Mutating an antibody Fv against a DUF3310 domain protein

The target is a DUF3310 domain protein: MEVANTNNRKQIGGSHYEKMTIEPIDFITSNNMGFCEGNIIKYICRYKDKNGGEDLKKAKWYIDFLIKAYE

The starting Fv has these heavy and light variable domains: VH: EVQLVQSGAEVKKPGSSVKVSCKASGGSFRNYASSWVRQAPGQGLEWMGAIIPRLGTTNYAQKFQGRVTITADESTSTAYMELSSLRSEDTAVYYCARMDFLMDGFGYWGQGTLVTVSS VL: NFMLTQPHSVSESPGKTVTISCTRSSGNISDDYVQWYQQRPGSAPTTVIYEDNKRPSGVPDRFSGSIDSSSNSASLTISGLKTEDEADYYCQSLDFDRWELVFGGGTKLTVL

Structure prediction before any mutation:
Amino acid sequence: MEVANTNNRKQIGGSHYEKMTIEPIDFITSNNMGFCEGNIIKYICRYKDKNGGEDLKKAKWYIDFLIKAYE
Amino acid sequence: EVQLVQSGAEVKKPGSSVKVSCKASGGSFRNYASSWVRQAPGQGLEWMGAIIPRLGTTNYAQKFQGRVTITADESTSTAYMELSSLRSEDTAVYYCARMDFLMDGFGYWGQGTLVTVSS
Amino acid sequence: NFMLTQPHSVSESPGKTVTISCTRSSGNISDDYVQWYQQRPGSAPTTVIYEDNKRPSGVPDRFSGSIDSSSNSASLTISGLKTEDEADYYCQSLDFDRWELVFGGGTKLTVL
């Protein structure tokens, strides 16, 4: 299977994603999730190990964007 | 595999509009964002804006606000970019590209469409 | 708003190593992922690095990316240079405050 997202997630060196039971990208793609929803999950799954509160703000941005689209 | 195929080259007069198409195949169209990036001759890449086809929502670079309109047709898996009030400075190759939520950037690019604006 | 600045050109001999820099003008380079694109003459760009240091399938491991917080920059390093690596290279990041994609000015790599 040559899904660009699957191949693009291979890490070089240590990776916090390698320790997850279900990789976020596999969950997102298996459920055919949309662009905004996938980004929300990406940032929620990484913020503790990456940019902390800044990643939460990014997830919030996509949530706010979705709220406006359904108004 | 995702493929993005764009409409052919165009020659336009100043003050007119151009609409370039980008047909996607080999993957989900509605669930990803489509962007447009242009490149003037001998110049760098310049992001113009994006659309999320499922939602119909757009975001435009401030430089192009008011002149660019990006649309999508889910039934044909085709995105469109329309640039109005053309000037000679708008002569460029226009690329569509698919935004991949993993990358904060582009995983796939179209072949490009040359738009020439001349009198 | 931030800008990404790259050298206009770099050159190096086959088999050697080249590093192309991408310096962010404001805010922190580490706040937003950096992508790198290769564009051969007459061709559309292709992605060679995403998320700072990851390679898409089919990109050789001699391409690597890194972040240097002290200089507020990203770097693309190409080792074992081949003549086919001669291309323009662009860095890119997402300006989340405006939600705009920002490209560097591009670097022409010449392999002599």

The site is mostly helical. Phe35, Trp61, Tyr62 and Phe65 form an aromatic surface, with Ile25 and Ile28 adding aliphatic surface. Lys42, Arg46, Lys50 and Lys58 make another part of the site positively charged.

Antibody residues carry H: or L: for the heavy or light chain, and unprefixed residues belong to the target. Numbering is sequential along each chain. All structures and binding outcomes here are computed predictions, not measurements. Each variant is compared with the baseline, the best design so far, which is initially the starting Fv.

1. Binding under L:Tyr50Thr/L:Trp99Phe is predicted to be impaired. Framework residue L:Tyr50 hydrogen bonds to the Arg9 backbone, whereas threonine finds no lasting partner. In CDR-L3, phenylalanine lies against Trp61 and Tyr62 but loses tryptophan's contact with Phe35 and, lacking the indole NH, its hydrogen bond to Tyr62. The backbone bond from H:Phe101 to Lys42 also goes. A new salt bridge from L:Asp52 to Lys50 apparently cannot offset these losses.

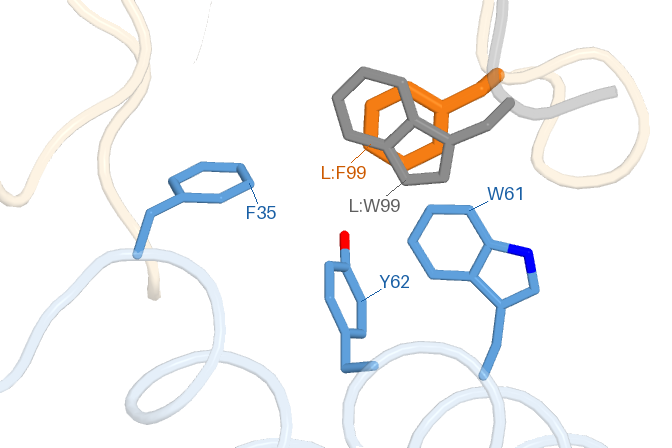
L:Trp99Phe beside Phe35, Trp61 and Tyr62, with the old side chain gray, the new one orange and target residues blue. In every panel, a dashed line is a polar contact in that particular model; a bond that most other predictions lack is treated as absent in the text.

2. The H:Leu102Asn/L:Phe96Gln change hurts predicted binding. In CDR-H3, asparagine touches Ile25 as leucine does. In CDR-L3, L:Phe96 rests against Lys58, Trp61 and Tyr62, while glutamine keeps only Lys58. Replacing a ring with a polar amide on this aromatic surface is a plausible cost, though the mutations are not tested separately. The L:Asp52 bridge to Lys50 appears here too.

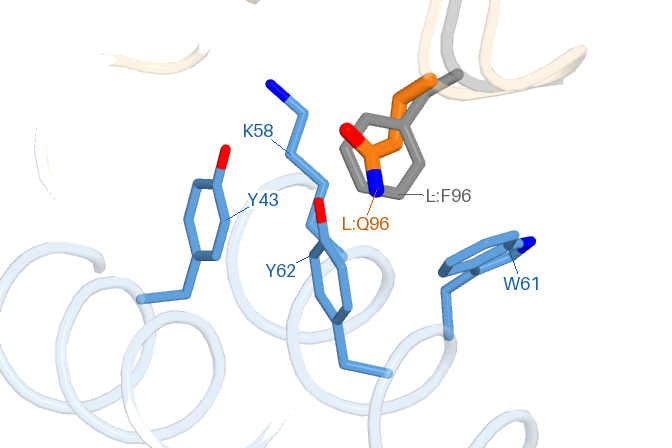
L:Phe96Gln with target residues Tyr43, Lys58, Trp61 and Tyr62.

3. Modelled engagement of the target intensifies with H:Thr57Met/H:Leu102Arg. In CDR-H2, threonine touches only Phe65, while the longer methionine extends along the helix to Lys68 and Ala69. H:Arg102 retains the Ile25 contact. The pose also shifts: H:Phe101 gains Thr29 and leaves Phe35, L:Trp99 settles against Tyr62, and H:Asn31 loses its hydrogen bond to the Asn32 backbone. Neither mutation can take sole credit, and both enter the baseline.

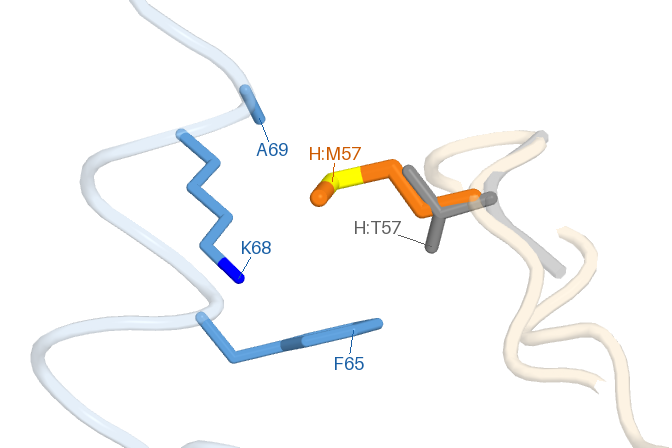
H:Thr57Met with target residues Phe65, Lys68 and Ala69.

4. After H:Ala33Arg/H:Leu55His, the binder is expected to lose affinity relative to the baseline. Arginine in CDR-H1 still touches Phe35, but brings bulk and charge to a hydrophobic contact. In CDR-H2, histidine meets Phe65 where leucine meets Ala69. The pose moves, separating H:Ile52 from Phe65 and H:Met57 from Lys68 and Ala69, which suggests that the pair disturbs neighbouring packing.

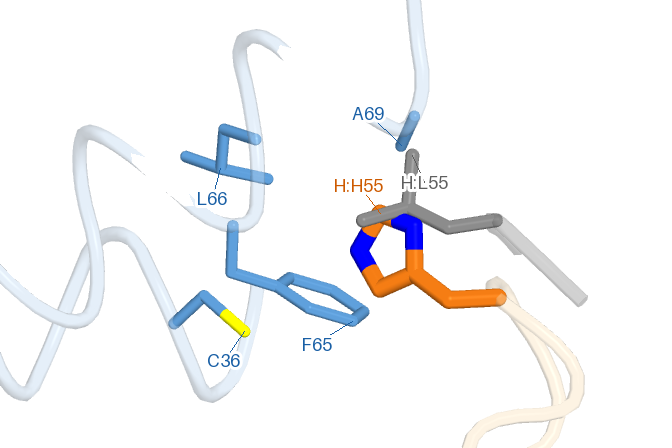
H:Leu55His with target residues Cys36, Phe65, Leu66 and Ala69.

5. The predicted effect of H:Met57Phe/L:Asp32Glu on affinity is detrimental. Phenylalanine keeps Phe65 but exchanges Lys68 and Ala69 for Trp61. In CDR-L1, the longer glutamate keeps the Lys58 salt bridge, adds another to Arg46 and hydrogen bonds to Tyr43, while the L:Asp31 backbone also reaches Arg46. However, hydrogen bonds from H:Asp104 to Tyr43, L:Tyr33 to Arg46 and L:Ser30 to Asn51 disappear. The new interactions may simply displace existing ones.

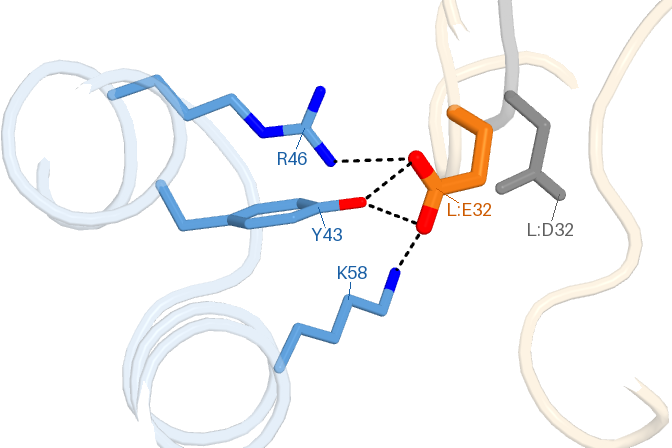
L:Asp32Glu with target residues Tyr43, Arg46 and Lys58.

6. Binding under H:Arg102Trp is predicted to be preserved. Both side chains lie against Ile25, and both offer nonpolar surface, arginine through its methylenes and tryptophan through its rings. Positive charge therefore seems unnecessary here. The baseline keeps H:Arg102.

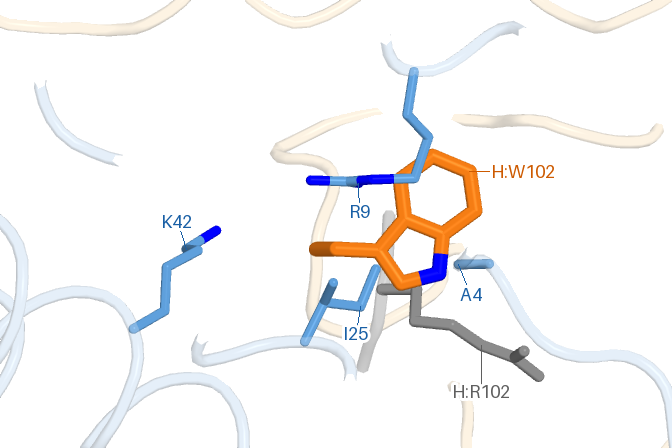
H:Arg102Trp with target residues Ala4, Arg9, Ile25 and Lys42.

7. The H:Gly107Asp/L:Asp32Asn change helps computed binding. Neither glycine nor aspartate at H:107, in CDR-H3, makes a persistent target contact. Neutral L:Asn32 gives up the salt bridge to Lys58 and only grazes that residue, while H:Arg102 leaves Ile25. The contacts do not explain the gain. Both mutations join the baseline.

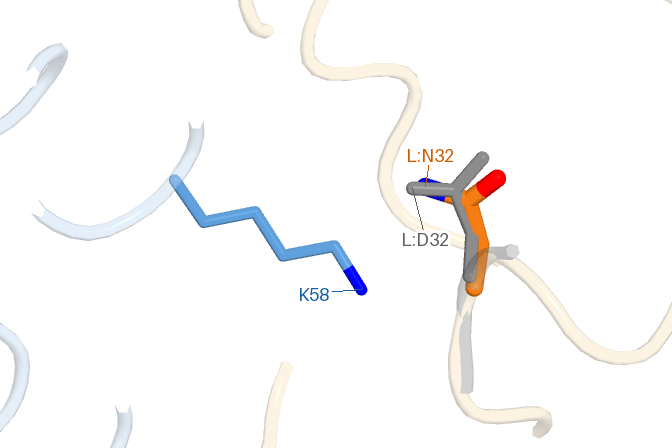
L:Asp32Asn with target residue Lys58.

8. Predicted engagement by the H:Asn31Arg/L:Trp99Phe variant wanes. In CDR-H1, H:Asn31 hydrogen bonds to Asn32, sits against Gly34 and pairs its backbone with that of Phe35. Arginine replaces this with simple contact at Asn32 and Met33, perhaps because it is too long to fit closely against the loop. L:Phe99 again lacks the Phe35 contact and Tyr62 hydrogen bond, so either mutation could be responsible.

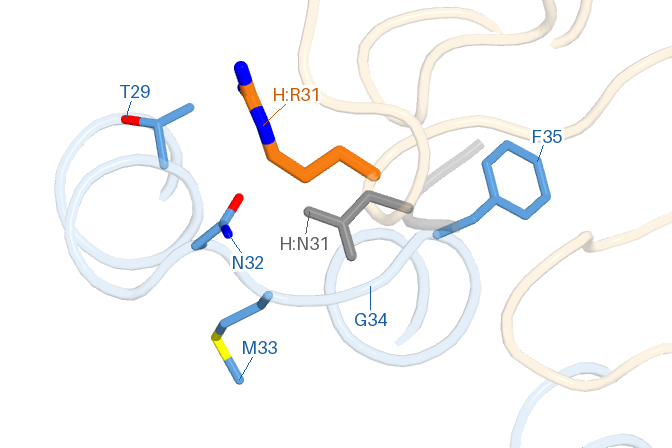
H:Asn31Arg with target residues Thr29, Asn32, Met33, Gly34 and Phe35.

9. After H:Ile52Leu/L:Phe96Leu, the binder shows a loss in modelled affinity. H:Leu52 keeps Phe35 and Phe65 and adds Cys36. L:Leu96 keeps Lys58 and Trp61 but trades Tyr62 for Lys57, and L:Tyr33 draws away from Tyr43 and Lys50. Both mutations preserve hydrophobicity, so shape or aromatic character probably matters at one or both positions.

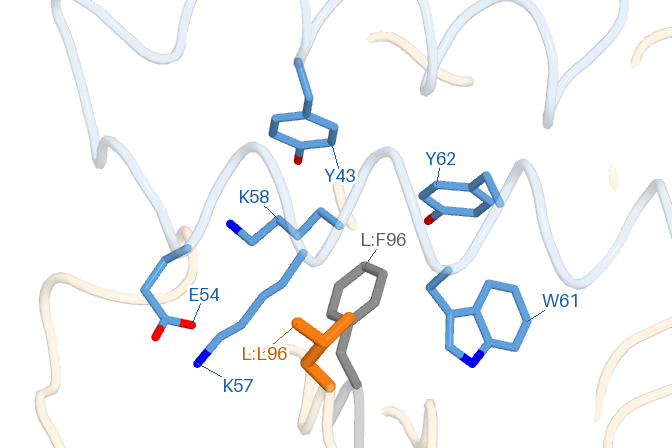
L:Phe96Leu with target residues Tyr43, Lys57, Lys58, Trp61 and Tyr62.

10. The expected effect of L:Tyr33Asp on affinity is beneficial. This CDR-L1 tyrosine leans on Tyr43 and Lys50 and hydrogen bonds to Arg46. Aspartate instead forms salt bridges with Arg46 and Lys50. Nearby, L:Asp52 also bridges to Lys50, and L:Lys54 no longer sits close to the similarly charged Arg46, although L:Glu51 loses its bridge to Lys42. A compact acid appears to suit this basic patch better than a ring. The mutation enters the baseline.

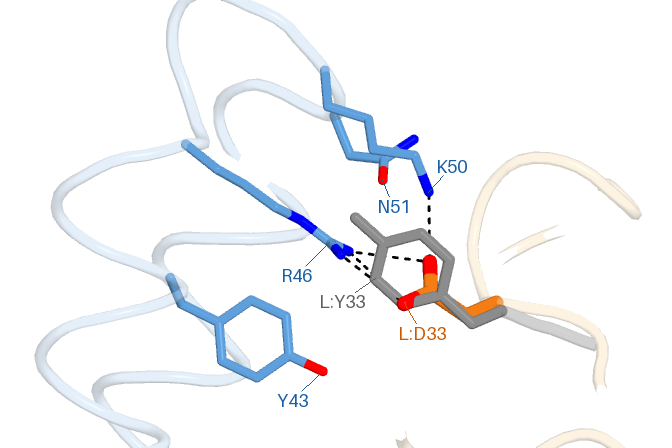
L:Tyr33Asp with target residues Tyr43, Arg46, Lys50 and Asn51.

11. Computed binding under H:Met57Thr/L:Asp31Asn is preserved. Threonine loses Lys68 but touches Phe65 and Ala69. In CDR-L1, asparagine removes a negative charge beside Glu54 and keeps the backbone hydrogen bond to Lys58. The mutations might each matter little, or their effects might cancel. The baseline is unchanged.

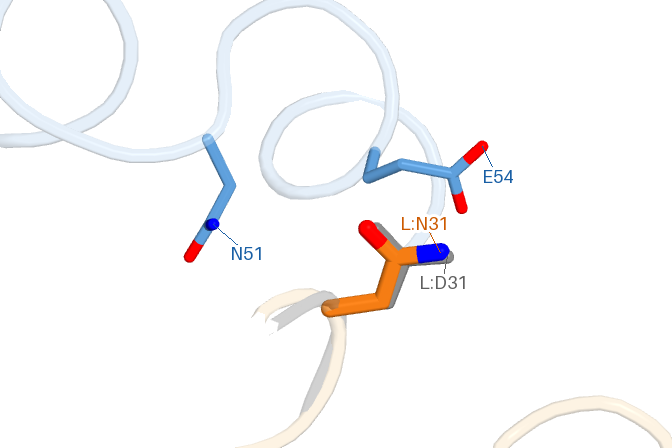
L:Asp31Asn with target residues Asn51 and Glu54.

12. The H:Leu55Trp/L:Asp33Ser change is predicted to hurt binding. Tryptophan adds Leu66 to the existing Ala69 contact. Uncharged serine forfeits the Arg46 and Lys50 salt bridges and makes no stable contact in their place. L:Asp52 also loses Lys50, and L:Asp31 stops resting against Glu54. Lost charge pairing is the likelier cause, consistent with variant 10, though the bulky tryptophan could contribute.

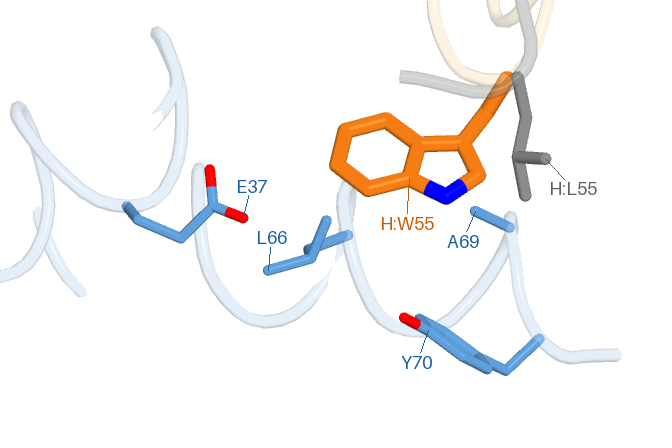
H:Leu55Trp with target residues Glu37, Leu66, Ala69 and Tyr70.

13. Modelled engagement wanes with H:Phe101Tyr/L:Leu94Phe. In CDR-H3, tyrosine retains Ile28, Gly38, Asn39 and the backbone bond to Lys42, but loses Ile25 and Thr29. Its hydroxyl may be poorly accommodated on this largely nonpolar surface. In CDR-L3, L:Leu94 only brushes Tyr62 and phenylalanine has no consistent target contact, though the larger residue could act indirectly.

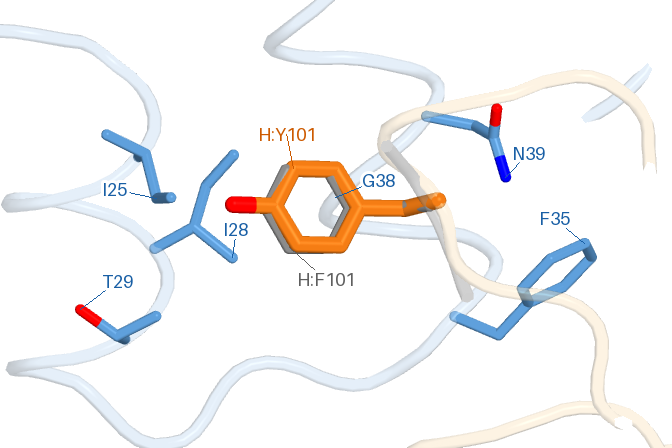
H:Phe101Tyr with target residues Ile25, Ile28, Thr29, Phe35, Gly38 and Asn39.

14. After L:Asp31Asn alone, predicted affinity is on a par with the baseline. Contact with Glu54 and the backbone bond to Lys58 both remain, and removing the charge brings no clear benefit. Read with variant 11, this suggests that methionine and threonine at H:57 are also roughly equivalent in this background. L:Asp31 stays.

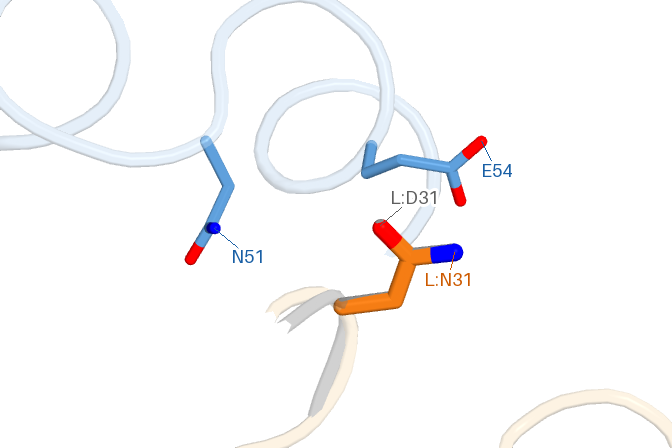
L:Asp31Asn beside target residues Asn51 and Glu54.

15. No clear effect on affinity is expected from H:Leu55Tyr/L:Asp31Glu. Tyrosine keeps Ala69, adds Leu66 and hydrogen bonds to Glu37. Glutamate behaves like aspartate, staying close to the negative Glu54 and bonding to Lys58 through its backbone. The added contacts bring no evident net gain, and neither mutation is carried forward.

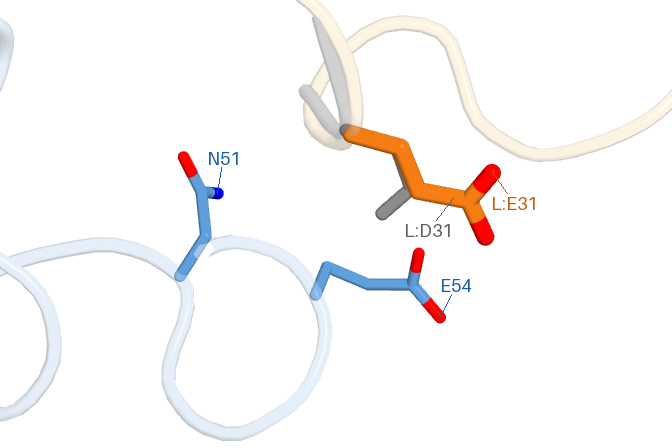
L:Asp31Glu with target residues Asn51 and Glu54.

The best design is variant 10, which carries H:Thr57Met/H:Leu102Arg/H:Gly107Asp/L:Asp32Asn/L:Tyr33Asp. Its predicted binding is far better than that of the starting Fv, and its interface is modelled with confidence.

Its sequence is: VH: EVQLVQSGAEVKKPGSSVKVSCKASGGSFRNYASSWVRQAPGQGLEWMGAIIPRLGMTNYAQKFQGRVTITADESTSTAYMELSSLRSEDTAVYYCARMDFRMDGFDYWGQGTLVTVSS VL: NFMLTQPHSVSESPGKTVTISCTRSSGNISDNDVQWYQQRPGSAPTTVIYEDNKRPSGVPDRFSGSIDSSSNSASLTISGLKTEDEADYYCQSLDFDRWELVFGGGTKLTVL

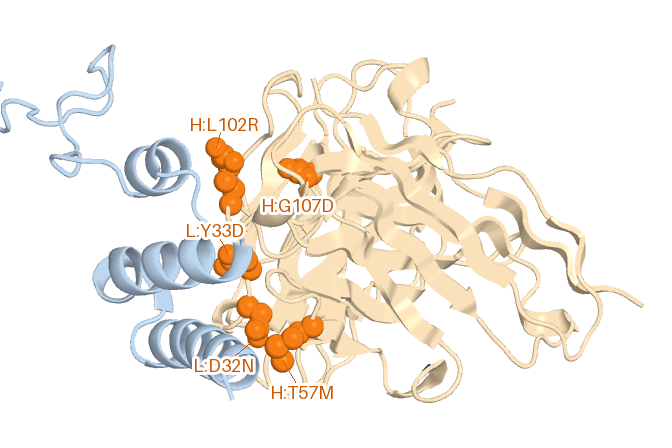
The final complex, with the target pale blue, the binder pale orange and side chains that differ from the start as orange spheres.

Against the target's basic patch, the predictions favor well-placed acids. The clearest case is L:Asp33, facing Arg46 and Lys50, because its benefit appears as a single mutation. L:Glu51 and L:Asp52 join it, and H:Asp104 pairs with Lys42. More acid is not always better: neutral L:Asn32 belongs to an improved pair, and L:Glu32 to a poorer one.

Against the hydrophobic surface, they favor H:Phe101 on Ile25 and Ile28, L:Phe96 on Trp61 and Tyr62, and L:Trp99 spanning Phe35, Trp61 and Tyr62. Small H:Ala33 and aliphatic H:Ile52 and H:Met99 surround Phe35, while H:Asn31 hydrogen bonds to the adjoining loop. These preferences rest on contacts and paired mutations, so they are less certain.

There is more latitude at H:102 (arginine or tryptophan), H:57 (methionine or threonine), H:55 (leucine or tyrosine) and L:31 (aspartate, asparagine or glutamate). The predictions argue against shrinking the CDR-L3 aromatics, adding a hydroxyl to H:Phe101, placing arginine at H:31 or H:33, and removing the charge from L:Asp33.